Student: This site mixes greasy side chains and exposed strand backbone with a cluster of acidic residues. How does a binder cover the grease while satisfying the polar groups?

Tutor: That is the problem posed by TsaE, a tRNA threonylcarbamoyladenosine biosynthesis protein from Paracoccaceae. All structures and binding effects here come from computation, not measurement.

Student: The target is: MSFLPPHIRSLDLPDADATADLGRRLGSVLASGDVVLLDGPIGAGKTHFSRTVIQDRMAQSGQVEDVPSPTFTLVQVYETDPEIWHADLYRLHHPDDVIELGLDVAFDEAICLVEWPDRLGDLTPKTALQLAFRNSADGESRQVTISGDAEWAARLQKIGLA

The starting minibinder, 94 residues long, is: SRREARRRKRSLVWQLIQEILGRAGTENALEYIRRLRRYERDPERFAEAARELVRELFAEREGGEEIIRELEEKIEEFRRAYREVEREEEEAEQ

Predicted structure:
Amino acid sequence: MSFLPPHIRSLDLPDADATADLGRRLGSVLASGDVVLLDGPIGAGKTHFSRTVIQDRMAQSGQVEDVPSPTFTLVQVYETDPEIWHADLYRLHHPDDVIELGLDVAFDEAICLVEWPDRLGDLTPKTALQLAFRNSADGESRQVTISGDAEWAARLQKIGLA
Amino acid sequence: SRREARRRKRSLVWQLIQEILGRAGTENALEYIRRLRRYERDPERFAEAARELVRELFAEREGGEEIIRELEEKIEEFRRAYREVEREEEEAEQ
């Protein structure tokens, strides 16, 4: 049975700076055990959002470094506080592969940013926050739909995202 | 604590894996992750497997000898850091 969390909010993202602002604002409230599912097509902003979250946390504790896409590595682990796991599951074909990547443990102990989350199948945490990115017809702007449980809605309301 | 030591060992393992695979650009990442994680609790065997993989991935690439040398330094740094975590864990159990 697929879990579909309740809708919280939809936002227009007119440019990449808007996506980065979303990353900084949402990233500021993430904690260990938070899983953010990043759904949407190639080029819709998932990696840019993720890079911003990670780099904002790096800036809090040290030197900001490059954040390469995890498309080929599948997982990138960042020693921020808390630890951040950035995963791209596009190339996975079986949910058991998620366990081989250590993501099942990371879901409980770290902040996890997961691109192409449909590959999680039944391993999808029921308390995850979902960001569904979409391209606009003009090709320049994006939209994001934010979905999550009541606890997420309350947390996001405090930072103006709900 | 044992939980803290486990997290530090995990981080060392994944930092090395992503250093190697980030240079490779391979579509076989999961297979290589499986090969390396088999030895994730044995840093000497892990380092040996990592050296073999690095040579497999880079020996015939343009600039590969320099990449191999760089990654072998990272593998040795991994081995030393992992042993240090093990030593600290053993001392904390007194």

Mutations are always in the binder. If R3V, R7D, A29S and L30Y are the only differences from this parent sequence, does binding stay the same?

Tutor: No, predicted binding falls sharply, with no reliable pose. Binder A29 and L30 originally rest against target L74 and L101, so added polarity or bulk may fit poorly, but the mutations can't be judged separately.

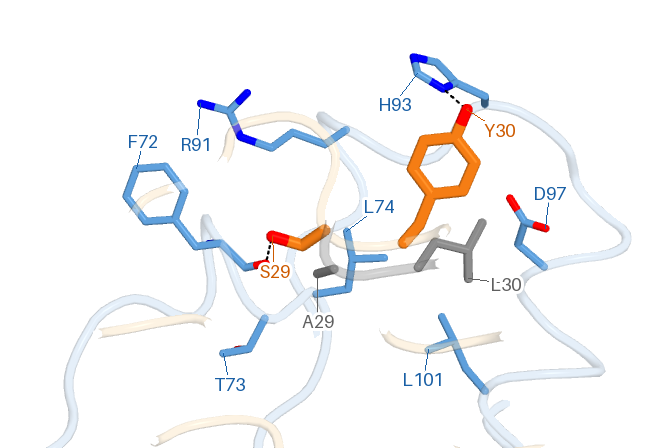
L30Y and A29S near target L74, D97 and L101, with old side chains gray, new ones orange and target residues blue. Throughout, dashed lines are the polar contacts of just the one model drawn; only those that persist from model to model count as bonds in the text.

Student: Say whether R3P, E27F, L30E and R34I hurt or help.

Tutor: They hurt predicted binding badly, and placement becomes uncertain. Binder E27 and R34 give up the charges that pair with target R91, D97 and E100, while L30E would put an acid beside target D97.

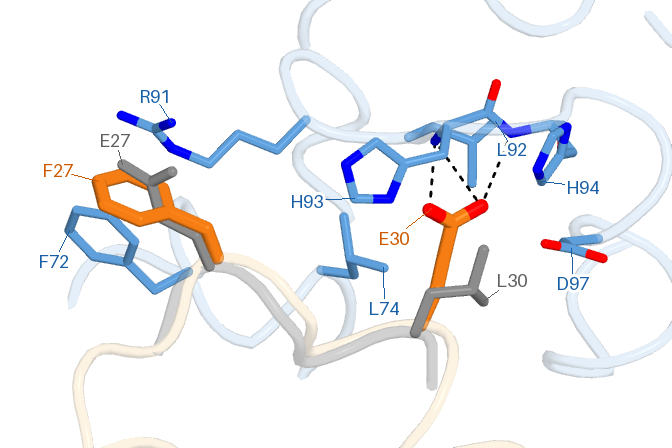
L30E and E27F near target R91, L92 and D97.

Student: Would G25Y, E27Q, A29V and R37Q tighten or loosen the grip?

Tutor: Loosen it greatly, by prediction, leaving no dependable pose. Possible causes include neutralizing the partner of target R91, crowding target L74, and disturbing binder R37's hydrogen bond to the target's E100 backbone.

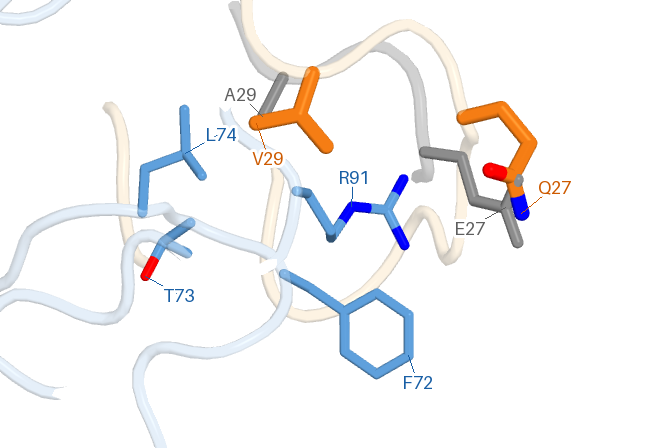
A29V and E27Q near target L74 and R91.

Student: Is the interaction likely to be reinforced by Q18N, G22S, T26V and L30R?

Tutor: No, it is predicted to be severely undermined, without a settled pose. Asparagine may be too short for binder Q18's hydrogen bond to the target's V77 backbone, and arginine replaces leucine against greasy target L101.

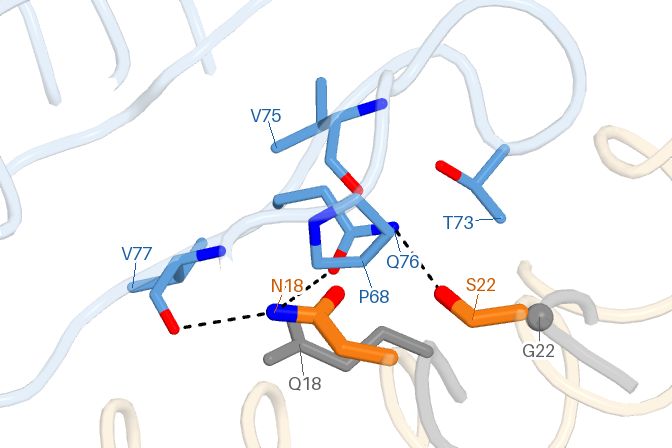
Q18N and G22S near target T73, Q76 and V77.

Student: Do R6K, Q15K, Q18W and E27F push affinity up or down?

Tutor: Far down, in the model. The binder shifts: its W18 leaves target Q76 and V77 for V75, W85 and L101, its K15 pairs with target E109, and its F27 meets target F72 instead of R91. Binder R10 loses target E83, W85 and E109, and the new contacts apparently don't compensate.

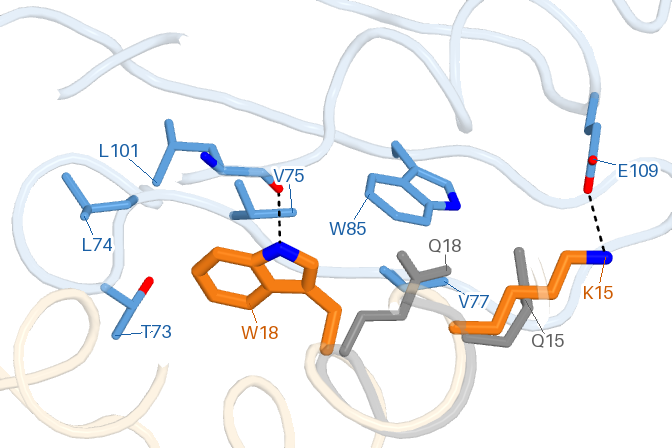
Q18W and Q15K near target V75, W85, L101 and E109, with the old binder laid onto the new pose.

Student: With R34N alone, would binding remain the same?

Tutor: No, predicted binding drops steeply, and no trustworthy pose remains. R34, on the binder's second helix, forms salt bridges with target D97 and E100. Short, neutral asparagine can't, suggesting that reach and positive charge matter here.

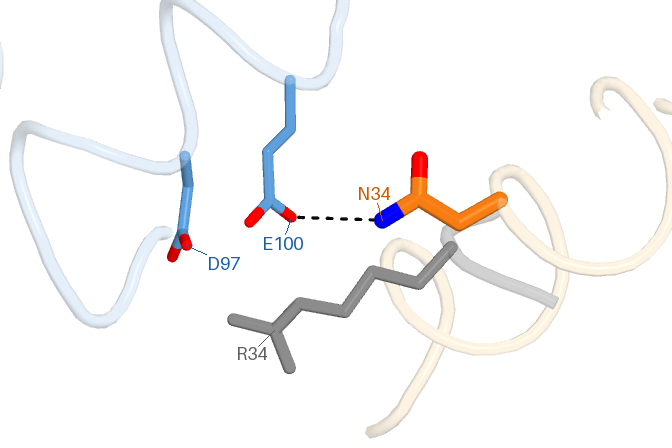
R34N near target D97 and E100.

Student: Does W14M hurt or help?

Tutor: It helps predicted binding and joins the parent sequence. Tryptophan on the binder's first helix touches target V75, V77, W85 and L101; methionine keeps only W85. Meanwhile binder R7 gains a salt bridge with target E83, and binder Q18 reaches target V75, though some other contacts go. Perhaps the slimmer, flexible side chain lets the helix settle better.

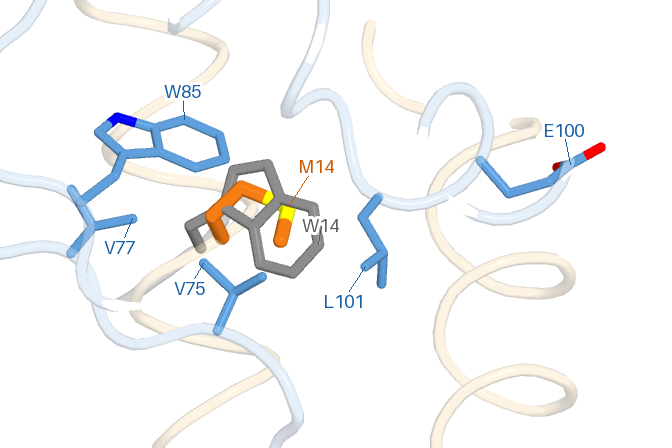
W14M near target V75, V77, W85 and L101.

Student: Would A29N tighten or loosen the grip?

Tutor: Loosen it considerably, the prediction says. Alanine's packing against target L74 gives way to a hydrogen bond with the target's F72 backbone, and binder Q18 loses packing against target V75 and V77. A small nonpolar group seems to suit this spot better.

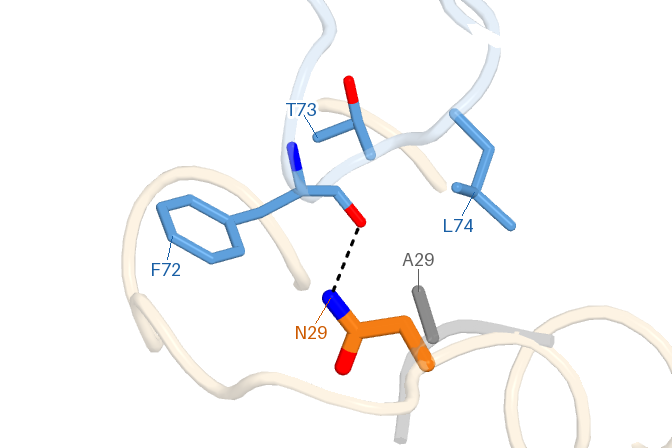
A29N near target F72 and L74.

Student: Are R7M, R10M, Q18F and R37P likely to reinforce the interaction?

Tutor: No, likely they undermine it heavily; no credible pose emerges. The charges pairing with target E83 and E109 disappear, phenylalanine can't copy glutamine's hydrogen bonds to the target strand, and proline may distort the second helix.

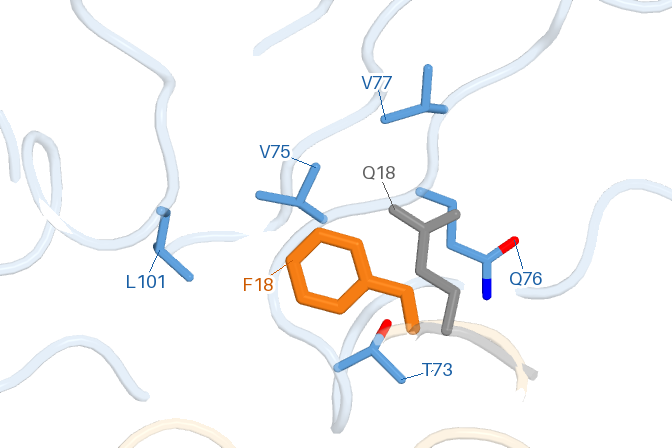
Q18F near target V75, Q76 and V77.

Student: What's your opinion of G22S: affinity up or down?

Tutor: Neither direction, by prediction, so glycine stays. Both residues merely graze target T73, and binder Q18's lost packing against target V75 seems to cost little.

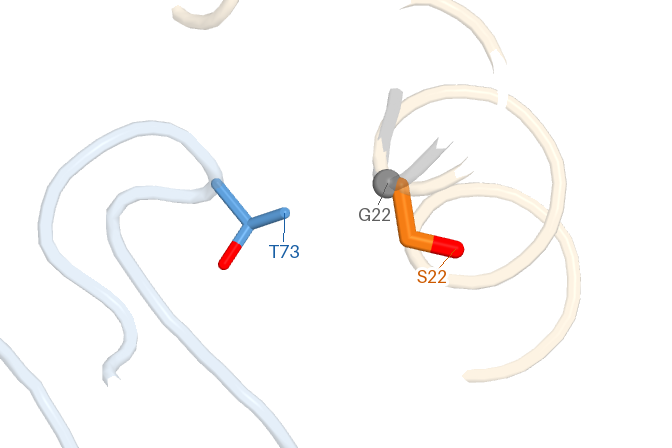
G22S near target T73.

Student: With S11R, Q15R, Q18I and R37K, would binding hold steady?

Tutor: No, predicted binding plunges and the pose is unresolved. Arginines might seem suited to target E79 and E83, but isoleucine can't make binder Q18's hydrogen bonds to the backbone of target V75 and V77. Blame can't be assigned individually.

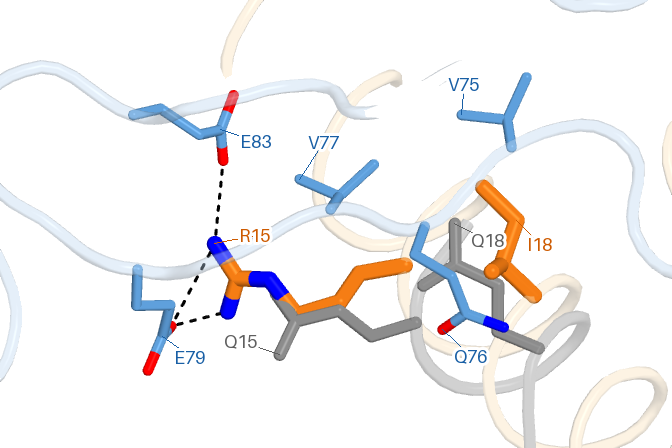
Q18I and Q15R near target V75, V77 and E79.

Student: Say whether R10D, E27Y, R34Q and R37E hurt or help.

Tutor: They hurt greatly in the model, which can't place the binder reliably. The parent sequence's salt bridges to target E109, R91 and E100 become impossible, and the new acids probably repel this acidic surface.

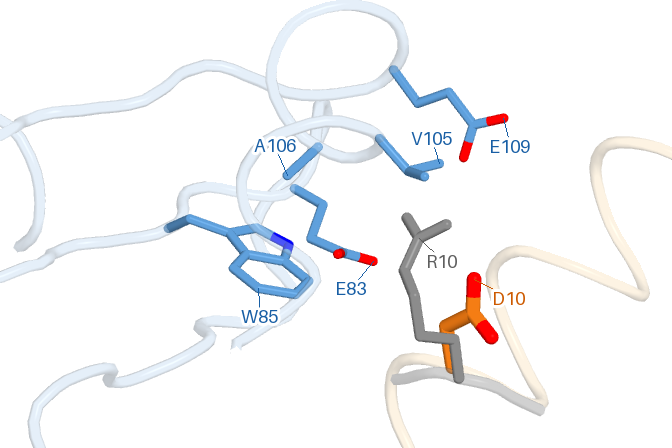
R10D near target E83, W85 and E109, with the variant laid onto the earlier design's pose.

Student: Would Q15M, L21F, A29M and R34L tighten or loosen the grip?

Tutor: Loosen it drastically, as computed, with no convincing pose. Leucine can't keep binder R34's salt bridge to target E100, and methionine at 29 may crowd target L74. The effect of Q15M, beside target V77 and E79, can't be separated out.

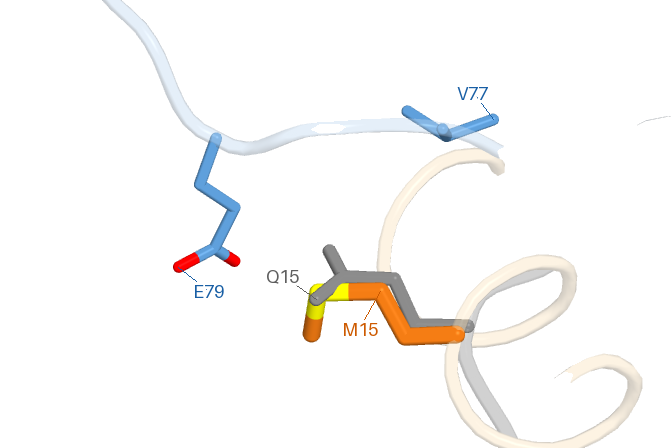
Q15M near target V77 and E79.

Student: Is Q15L likely to reinforce the interaction?

Tutor: Yes, it is predicted to, and it enters the parent sequence. Leucine gives up glutamine's hydrogen bond to target E79 but still packs against it and V77, while binder Q18 gains a hydrogen bond to target Q76. Leucine may cover the valine better, and it favors helices.

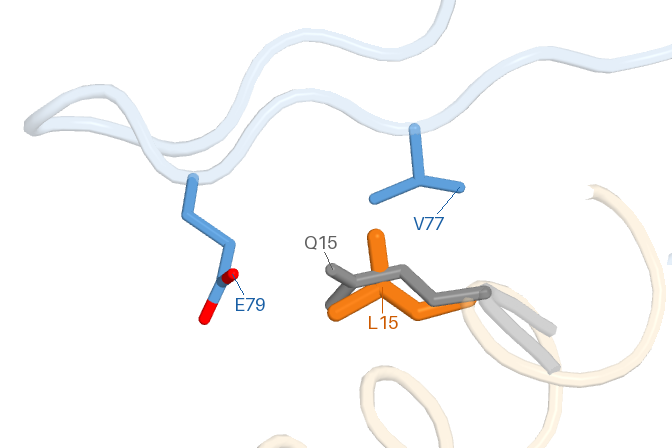
Q15L near target V77 and E79.

Student: Do S11V, G25E, I33H and V54A push affinity up or down?

Tutor: Up, by prediction, and all are kept. At binder position 11, packing replaces a hydrogen bond to target E83. Binder E25 newly touches target F72, and binder H33 keeps isoleucine's contact with target L101 while adding a hydrogen bond to the target's T73 backbone. Position 54 has no steady target contact either way. No single mutation can take the credit.

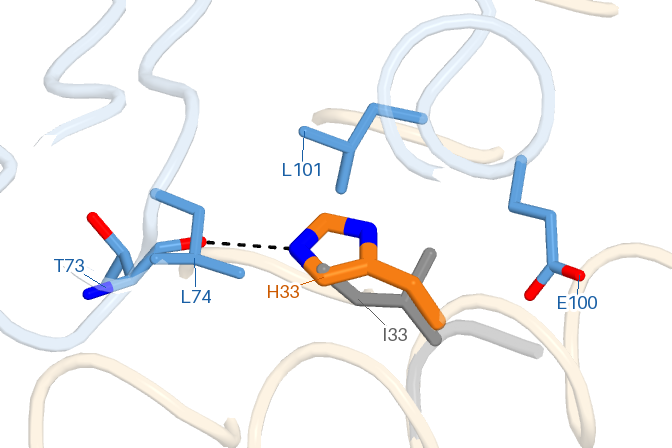
I33H near target T73 and L101.

Student: Which design is best overall?

Tutor: The one carrying S11V, W14M, Q15L, G25E, I33H and V54A, predicted to bind far better than the start, with a confidently modelled interface: SRREARRRKRVLVMLLIQEILGRAETENALEYHRRLRRYERDPERFAEAARELARELFAEREGGEEIIRELEEKIEEFRRAYREVEREEEEAEQ

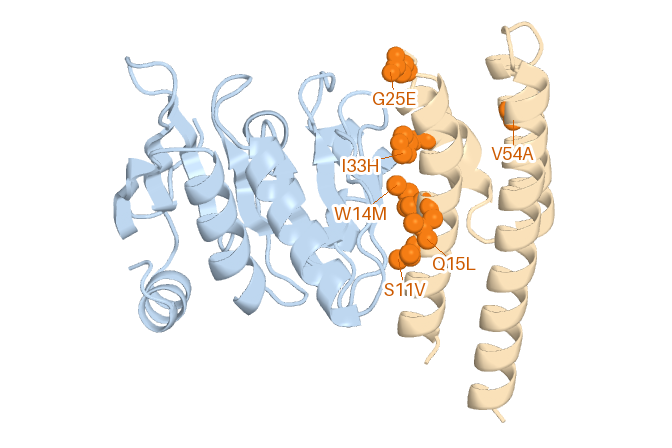
The final complex, with the target pale blue, the binder pale orange and side chains that differ from the start as orange spheres.

Student: So what does this target want?

Tutor: The predictions favor nonpolar side chains over its greasy residues: binder M14 and L15 on target V75, V77 and W85, small A29 on target L74, and L30 on target L101. They favor hydrogen bonds to exposed backbone, from binder Q18, H33 and R37 to target V77, T73 and E100. Around these, binder R7, R10 and R34 pair with target E83, E109 and E100, and binder E27 with target R91.

The clearest things to avoid are a short, neutral residue at 34 and a larger, polar one at 29. Replacing Q18 or L30, or stripping other charges, also looks risky, though that evidence comes only from combined mutations.